# Nanobody substitutions against an Opitutaceae repeat protein

The target is a tetratrico peptide repeat group 5 domain-containing protein from unclassified Opitutaceae.

Target sequence: MSDWKPILDAIIGSRHGGQIEALVPRLRDLDRRFPHIAEIQYQLAWTLDTLDRPAEALPYYEKALVLGLAEPNEHIGALIGLANCQRLDGAADRAVSTLQNARLQFPDNPELLPWLALALHAAGRPADAVRELVDVLLDTTEAPELMAQQRALRHHAGKL

Starting nanobody, numbered sequentially along the chain: QVQLVESGGGLVQAGGSLRLSCAASGYESRILSMGWFRQAPGKEREGVAAMVLFLDLTLYADSVKGRFTISRDKGKNTVYLQMDSLKPEDTATYYCAALFLINKDELEFHWGQGTQVTVSS

All structures and binding effects here are computed predictions, not measurements.

## CDR3 and the target's loop

The first mutant is D105W/F109S, and the takeaway is that predicted binding holds steady relative to the starting design, which remains the reference. Both substitutions are in CDR3. D105 only grazes target P72, and the much larger tryptophan merely brushes E71 and P72. Serine gives up the packing of F109 on target G68. Elsewhere, binder L32 gains contact with target F106, while binder L107 loses A70 and H75. The two substitutions could be harmless individually or could offset each other.

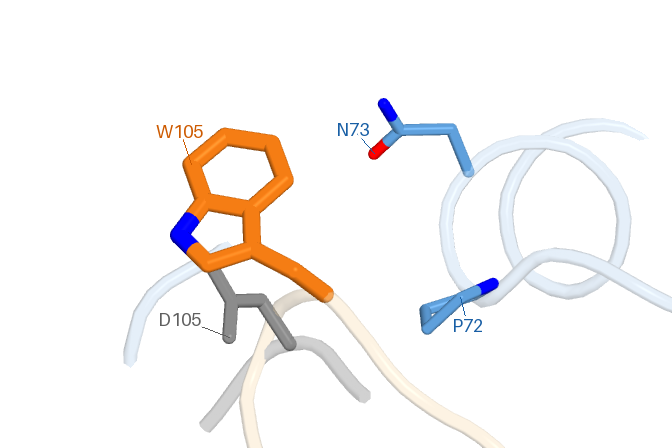
D105W is shown near target P72 and N73, with the old side chain gray, the new one orange and target residues blue. Throughout, dashed lines are the polar contacts of just the one model drawn; the description keeps to bonds found in a majority of the models.

## CDR2 and CDR1 along the target's helices

Mutant L57P is classified as affinity-reducing in the prediction. In the reference, this CDR2 leucine packs on target E62 and V66, about a helical turn apart. With proline, no reliable binding pose emerges. Proline restricts the backbone and removes its amide hydrogen, so it may distort this stretch of CDR2.

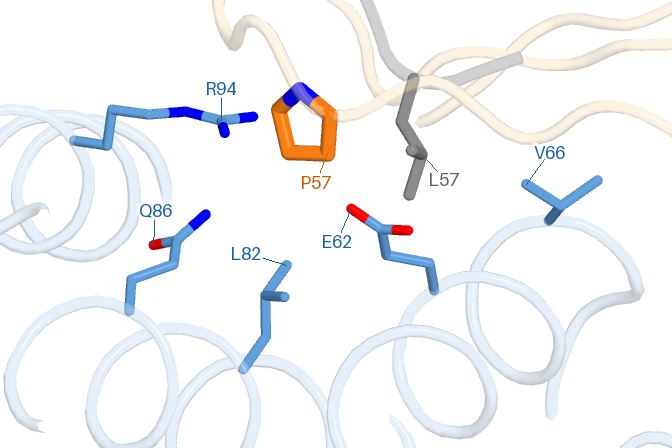
L57P is shown with target E62, V66, L82, Q86 and R94.

With S33Y, the binder likely ranks far below the reference. The small CDR1 serine lightly touches target L65 and V66, and the tyrosine mutant cannot be placed on the target with confidence. A plausible reading is that there is too little room here for an aromatic ring.

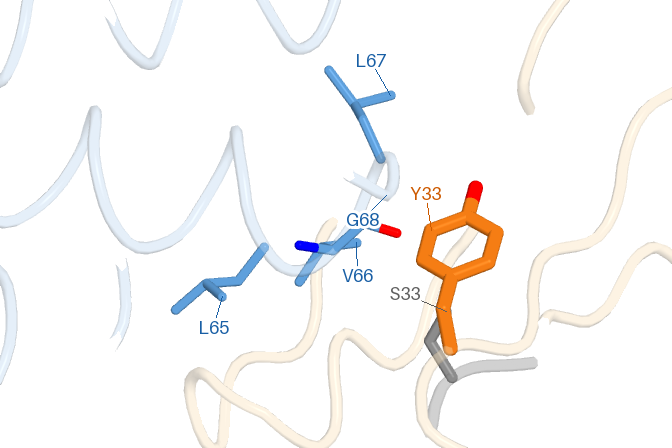
S33Y, laid onto the earlier design's pose, is shown with target L65, V66, L67 and G68.

By the model's reckoning, L57I is as good a binder as the reference, and leucine stays. Isoleucine keeps the packing on target E62 but loses V66. That particular contact with V66 therefore seems dispensable, perhaps because binder A50, V52 and L59 also cover this valine in the reference.

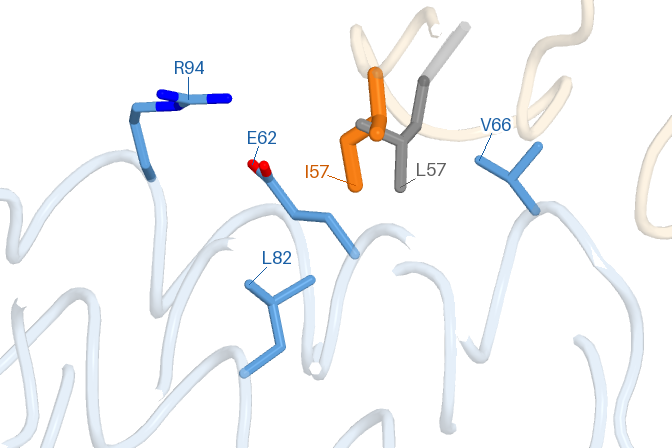
L57I is shown with target E62, V66, L82 and R94.

The takeaway for F54I is that predicted binding deteriorates. F54, in CDR2, packs on target L79, N101 and Q105, and its backbone hydrogen-bonds to N101. The isoleucine mutant has no dependable pose. Both side chains are hydrophobic, which suggests that shape matters: a short, branched group may not replace the reach and flat face of the ring.

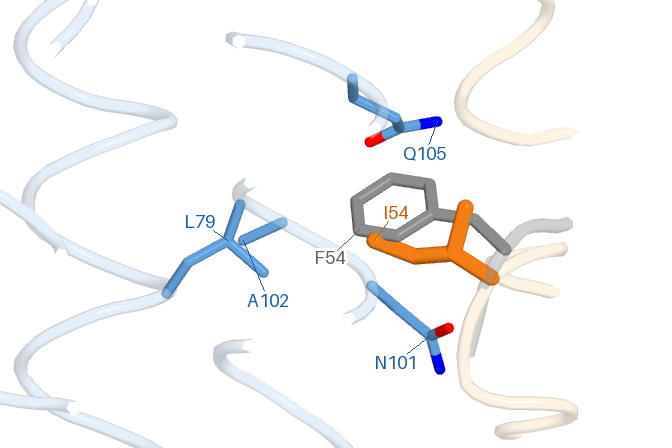
F54I is shown with target L79, N101, A102 and Q105.

Mutant R30Q/L59E is classified as affinity-neutral in the prediction and is not carried forward. In CDR1, R30 rests on target Q105, whereas glutamine makes no lasting contact. In CDR2, L59 packs on target K63 and V66, and glutamate keeps only V66. Although an acid near a lysine might be expected to form a salt bridge, none appears.

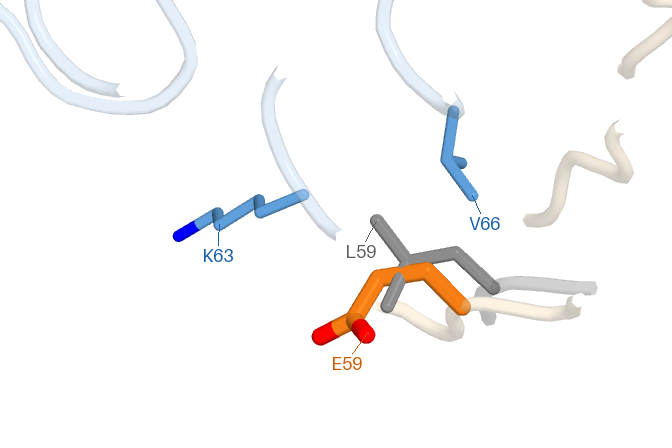
L59E is shown with target K63 and V66.

## Around target residues 65 to 68

With S33N/D105N, the binder likely ranks above the reference, and this mutant takes its place. Where S33 made only light contact, N33 hydrogen-bonds to the backbone of target L65 and V66. These residues lie near the end of a helix, where carbonyl groups often lack partners and can accept bonds from an asparagine amide. Binder N105 grazes target P72 just as the aspartate did. The contacts point to N33, but the substitutions are not tested separately, and removing the charge at 105 may also contribute.

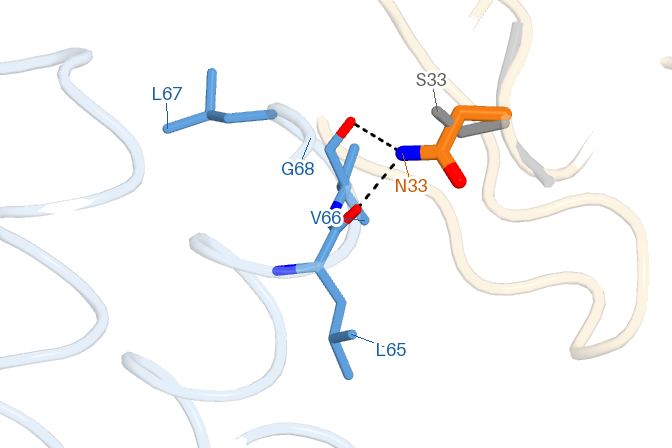
S33N is shown with target L65, V66, L67 and G68.

By the model's reckoning, F109W is a stronger binder than the reference and becomes the new one. Phenylalanine packs on target G68, while tryptophan packs on L67 and hydrogen-bonds to its backbone. The indole offers a broader ring and an NH donor, either of which may suit the end of this helix. The gain comes even though binder L32, L99 and L107 lose their packing on target H75, G68 and A70, respectively.

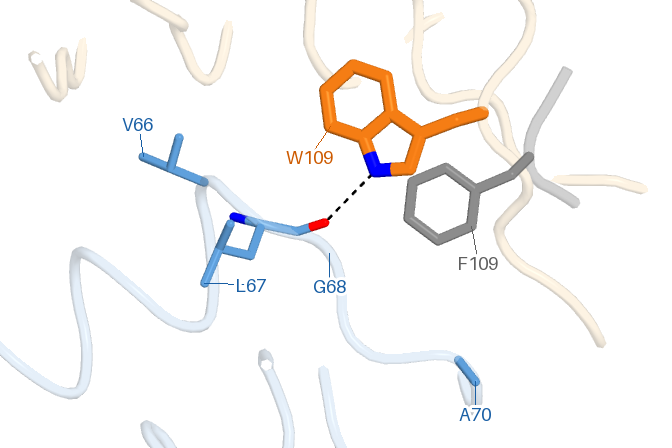
F109W is shown with target V66, L67, G68 and A70.

For N33Y, the takeaway is that predicted binding deteriorates sharply. The substitution removes the amide that bonds to the backbone of target L65 and V66, and no trustworthy pose remains. Tyrosine fares as badly here as it does when replacing serine, which lacks those bonds, so excess bulk is the likelier common cause.

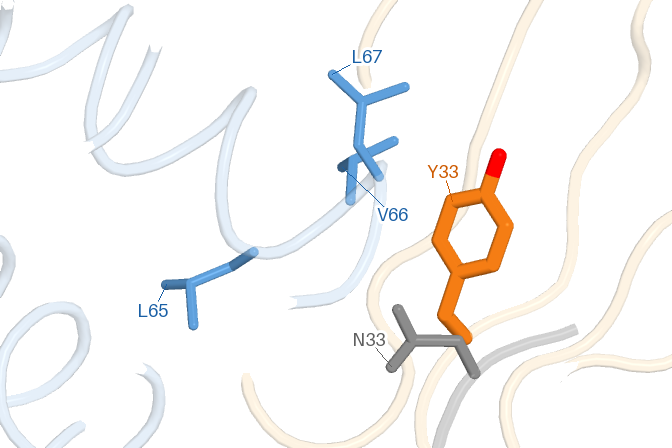
N33Y is shown with target L65, V66 and L67.

Mutant L57Q is classified as strongly affinity-reducing in the prediction. Glutamine keeps the leucine's packing on target E62 and adds a hydrogen bond to it, but loses V66. Binder L107 also gains contact with target P72. These contacts do not explain so large a drop, since isoleucine loses V66 without penalty. An added hydrogen bond is no guarantee of a better design.

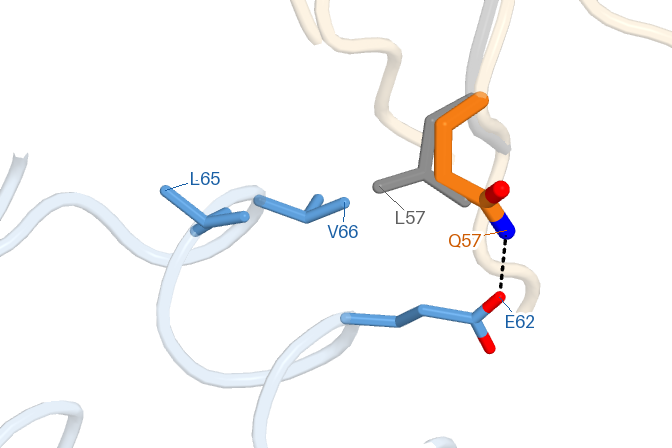
L57Q is shown with target E62, L65 and V66.

With V52N, the binder likely ranks above the reference and replaces it. This CDR2 valine packs on target L65 and V66, whereas asparagine hydrogen-bonds to the backbone of L65, plausibly helping to satisfy the same helix end as N33. The surroundings shift too. Binder L55 gains packing on target L65 and L79, and binder L32 regains H75, while F54 loses packing on L79, N101 and A102. The benefit may reflect this resettling as well as the new bond.

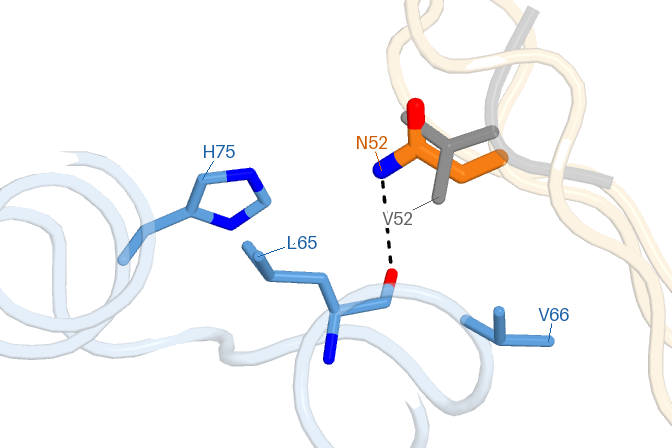
V52N is shown with target L65, V66 and H75.

## Near target Q105 and F106

By the model's reckoning, L32S is a stronger binder than the reference, and it is carried forward as the new reference. The CDR1 leucine packs on target H75, Q105 and F106, while serine only skims H75 and Q105. Less contact does not by itself account for the gain. The smaller residue might relieve crowding or let neighboring N33 settle more easily, but this is conjecture.

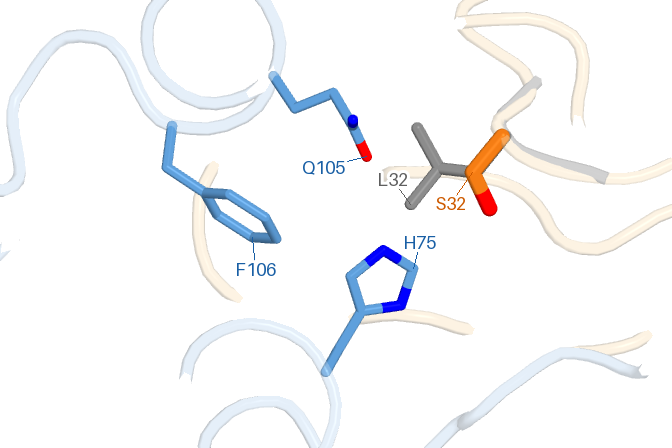
L32S is shown with target H75, Q105 and F106.

## The CDR3 side chains and CDR2 position 57

The takeaway for W109M is that predicted binding deteriorates. In the current reference, W109 packs on target G68, and its earlier bond to L67 is no longer evident. Methionine makes no persistent target contact. A broad ring may lie against the exposed backbone at a glycine better than a flexible chain can. Still, F109S is tolerated alongside D105W in the starting design, so a ring here looks helpful without being an absolute requirement.

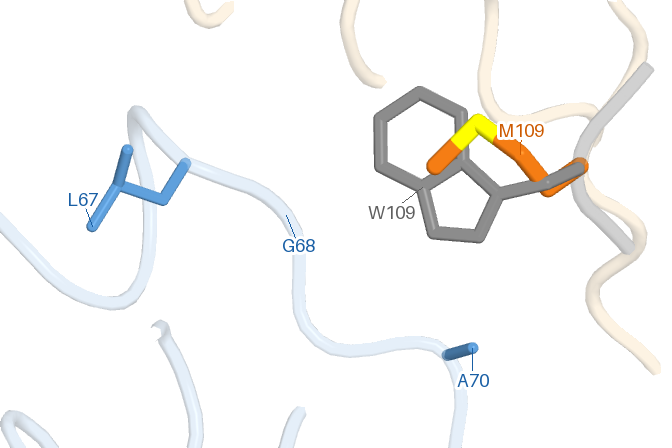
W109M is shown with target L67, G68 and A70.

Mutant L101V is classified as affinity-neutral in the prediction, so leucine is retained. Binder L101 packs on target Q105 and F106, and the shorter valine hardly reaches either. Binder L107 picks up contact with F106, which may compensate for the loss.

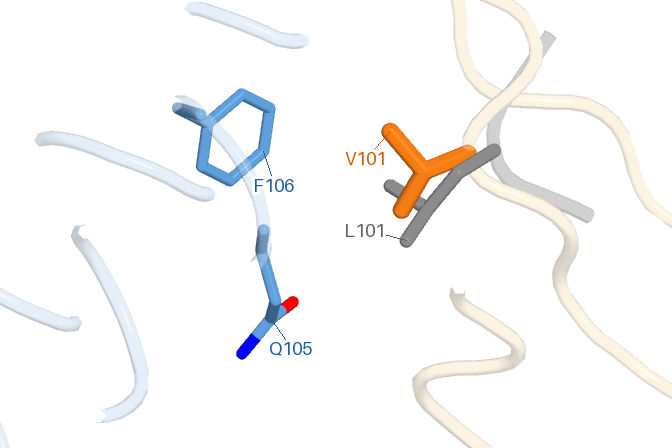
L101V is shown with target Q105 and F106.

With L57K, the binder likely ranks alongside the reference, which stays unchanged. Lysine packs on target E62 without forming a salt bridge, loses V66 and brings its positive charge close to target R94. Binder L55 trades target T98 for L82, and binder L59 loses V66. Since lysine is tolerated, the L57Q result cannot be put down simply to polarity, although the two are tested in different backgrounds.

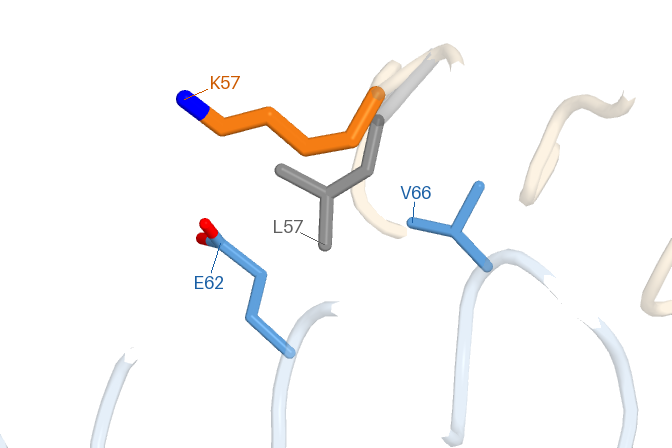
L57K is shown with target E62 and V66.

By the model's reckoning, K104M is as good a binder as the reference, and it is not adopted. The CDR3 lysine forms a salt bridge with target D108, while methionine packs on target P107 instead. Binder L107 again gains contact with target F106. The new packing may offset the lost bridge, or the bridge may contribute little, as is common for solvent-exposed charge pairs.

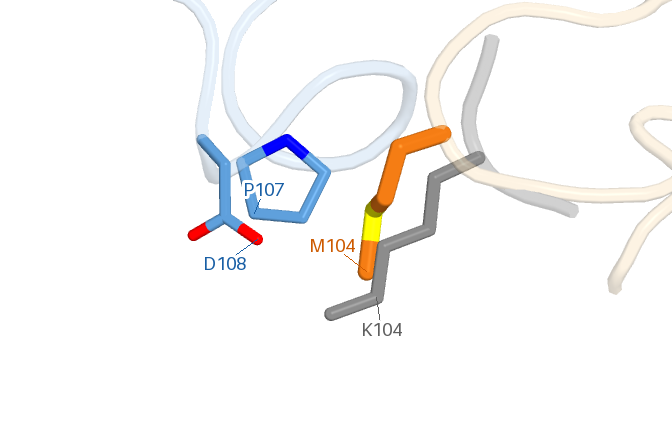
K104M is shown with target P107 and D108.

## What the target asks of a binder

The best design overall carries L32S/S33N/V52N/D105N/F109W. It has a confidently modelled interface and is predicted to bind far better than the starting nanobody.

Final sequence: QVQLVESGGGLVQAGGSLRLSCAASGYESRISNMGWFRQAPGKEREGVAAMNLFLDLTLYADSVKGRFTISRDKGKNTVYLQMDSLKPEDTATYYCAALFLINKNELEWHWGQGTQVTVSS

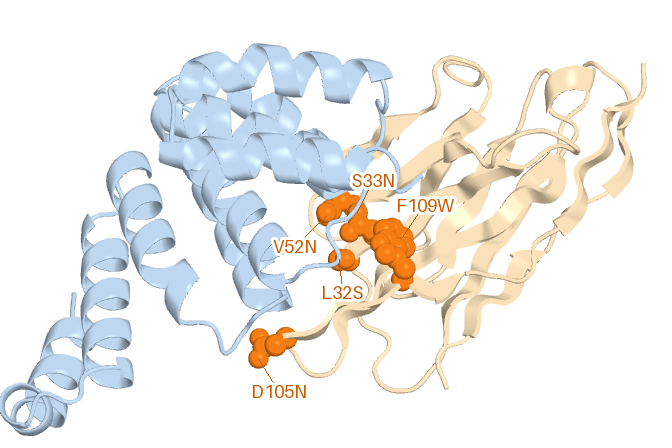
The whole final complex is shown with the target pale blue, the binder pale orange and the side chains that differ from the start as orange spheres.

The predictions favor compact hydrogen-bond donors facing the end of the target helix at L65 and V66. Binder N33 bonds to the backbone of both residues and N52 to that of L65, though only the benefit of N52 is isolated. Around them, binder A50, L57 and L59 pack on target V66, and L55 on L65 and T98.

Aromatic side chains are favored at two binder positions: phenylalanine at 54, against target N101 and Q105, and tryptophan at 109, against G68. At binder position 32, small, polar serine is preferred to leucine. Binder L99 and L107, which are never substituted, add packing around target A70. Positions 101 and 104 each accept the alternative tried, and 30 and 59 tolerate change as a pair, all without predicted gain.

The predictions argue against tyrosine at binder position 33, isoleucine at 54, methionine at 109, and proline or glutamine at 57, where leucine, isoleucine and lysine all serve. Overall, they favor well-placed bonds to the target's backbone, supported by aromatic packing, over simply adding bulk or contacts.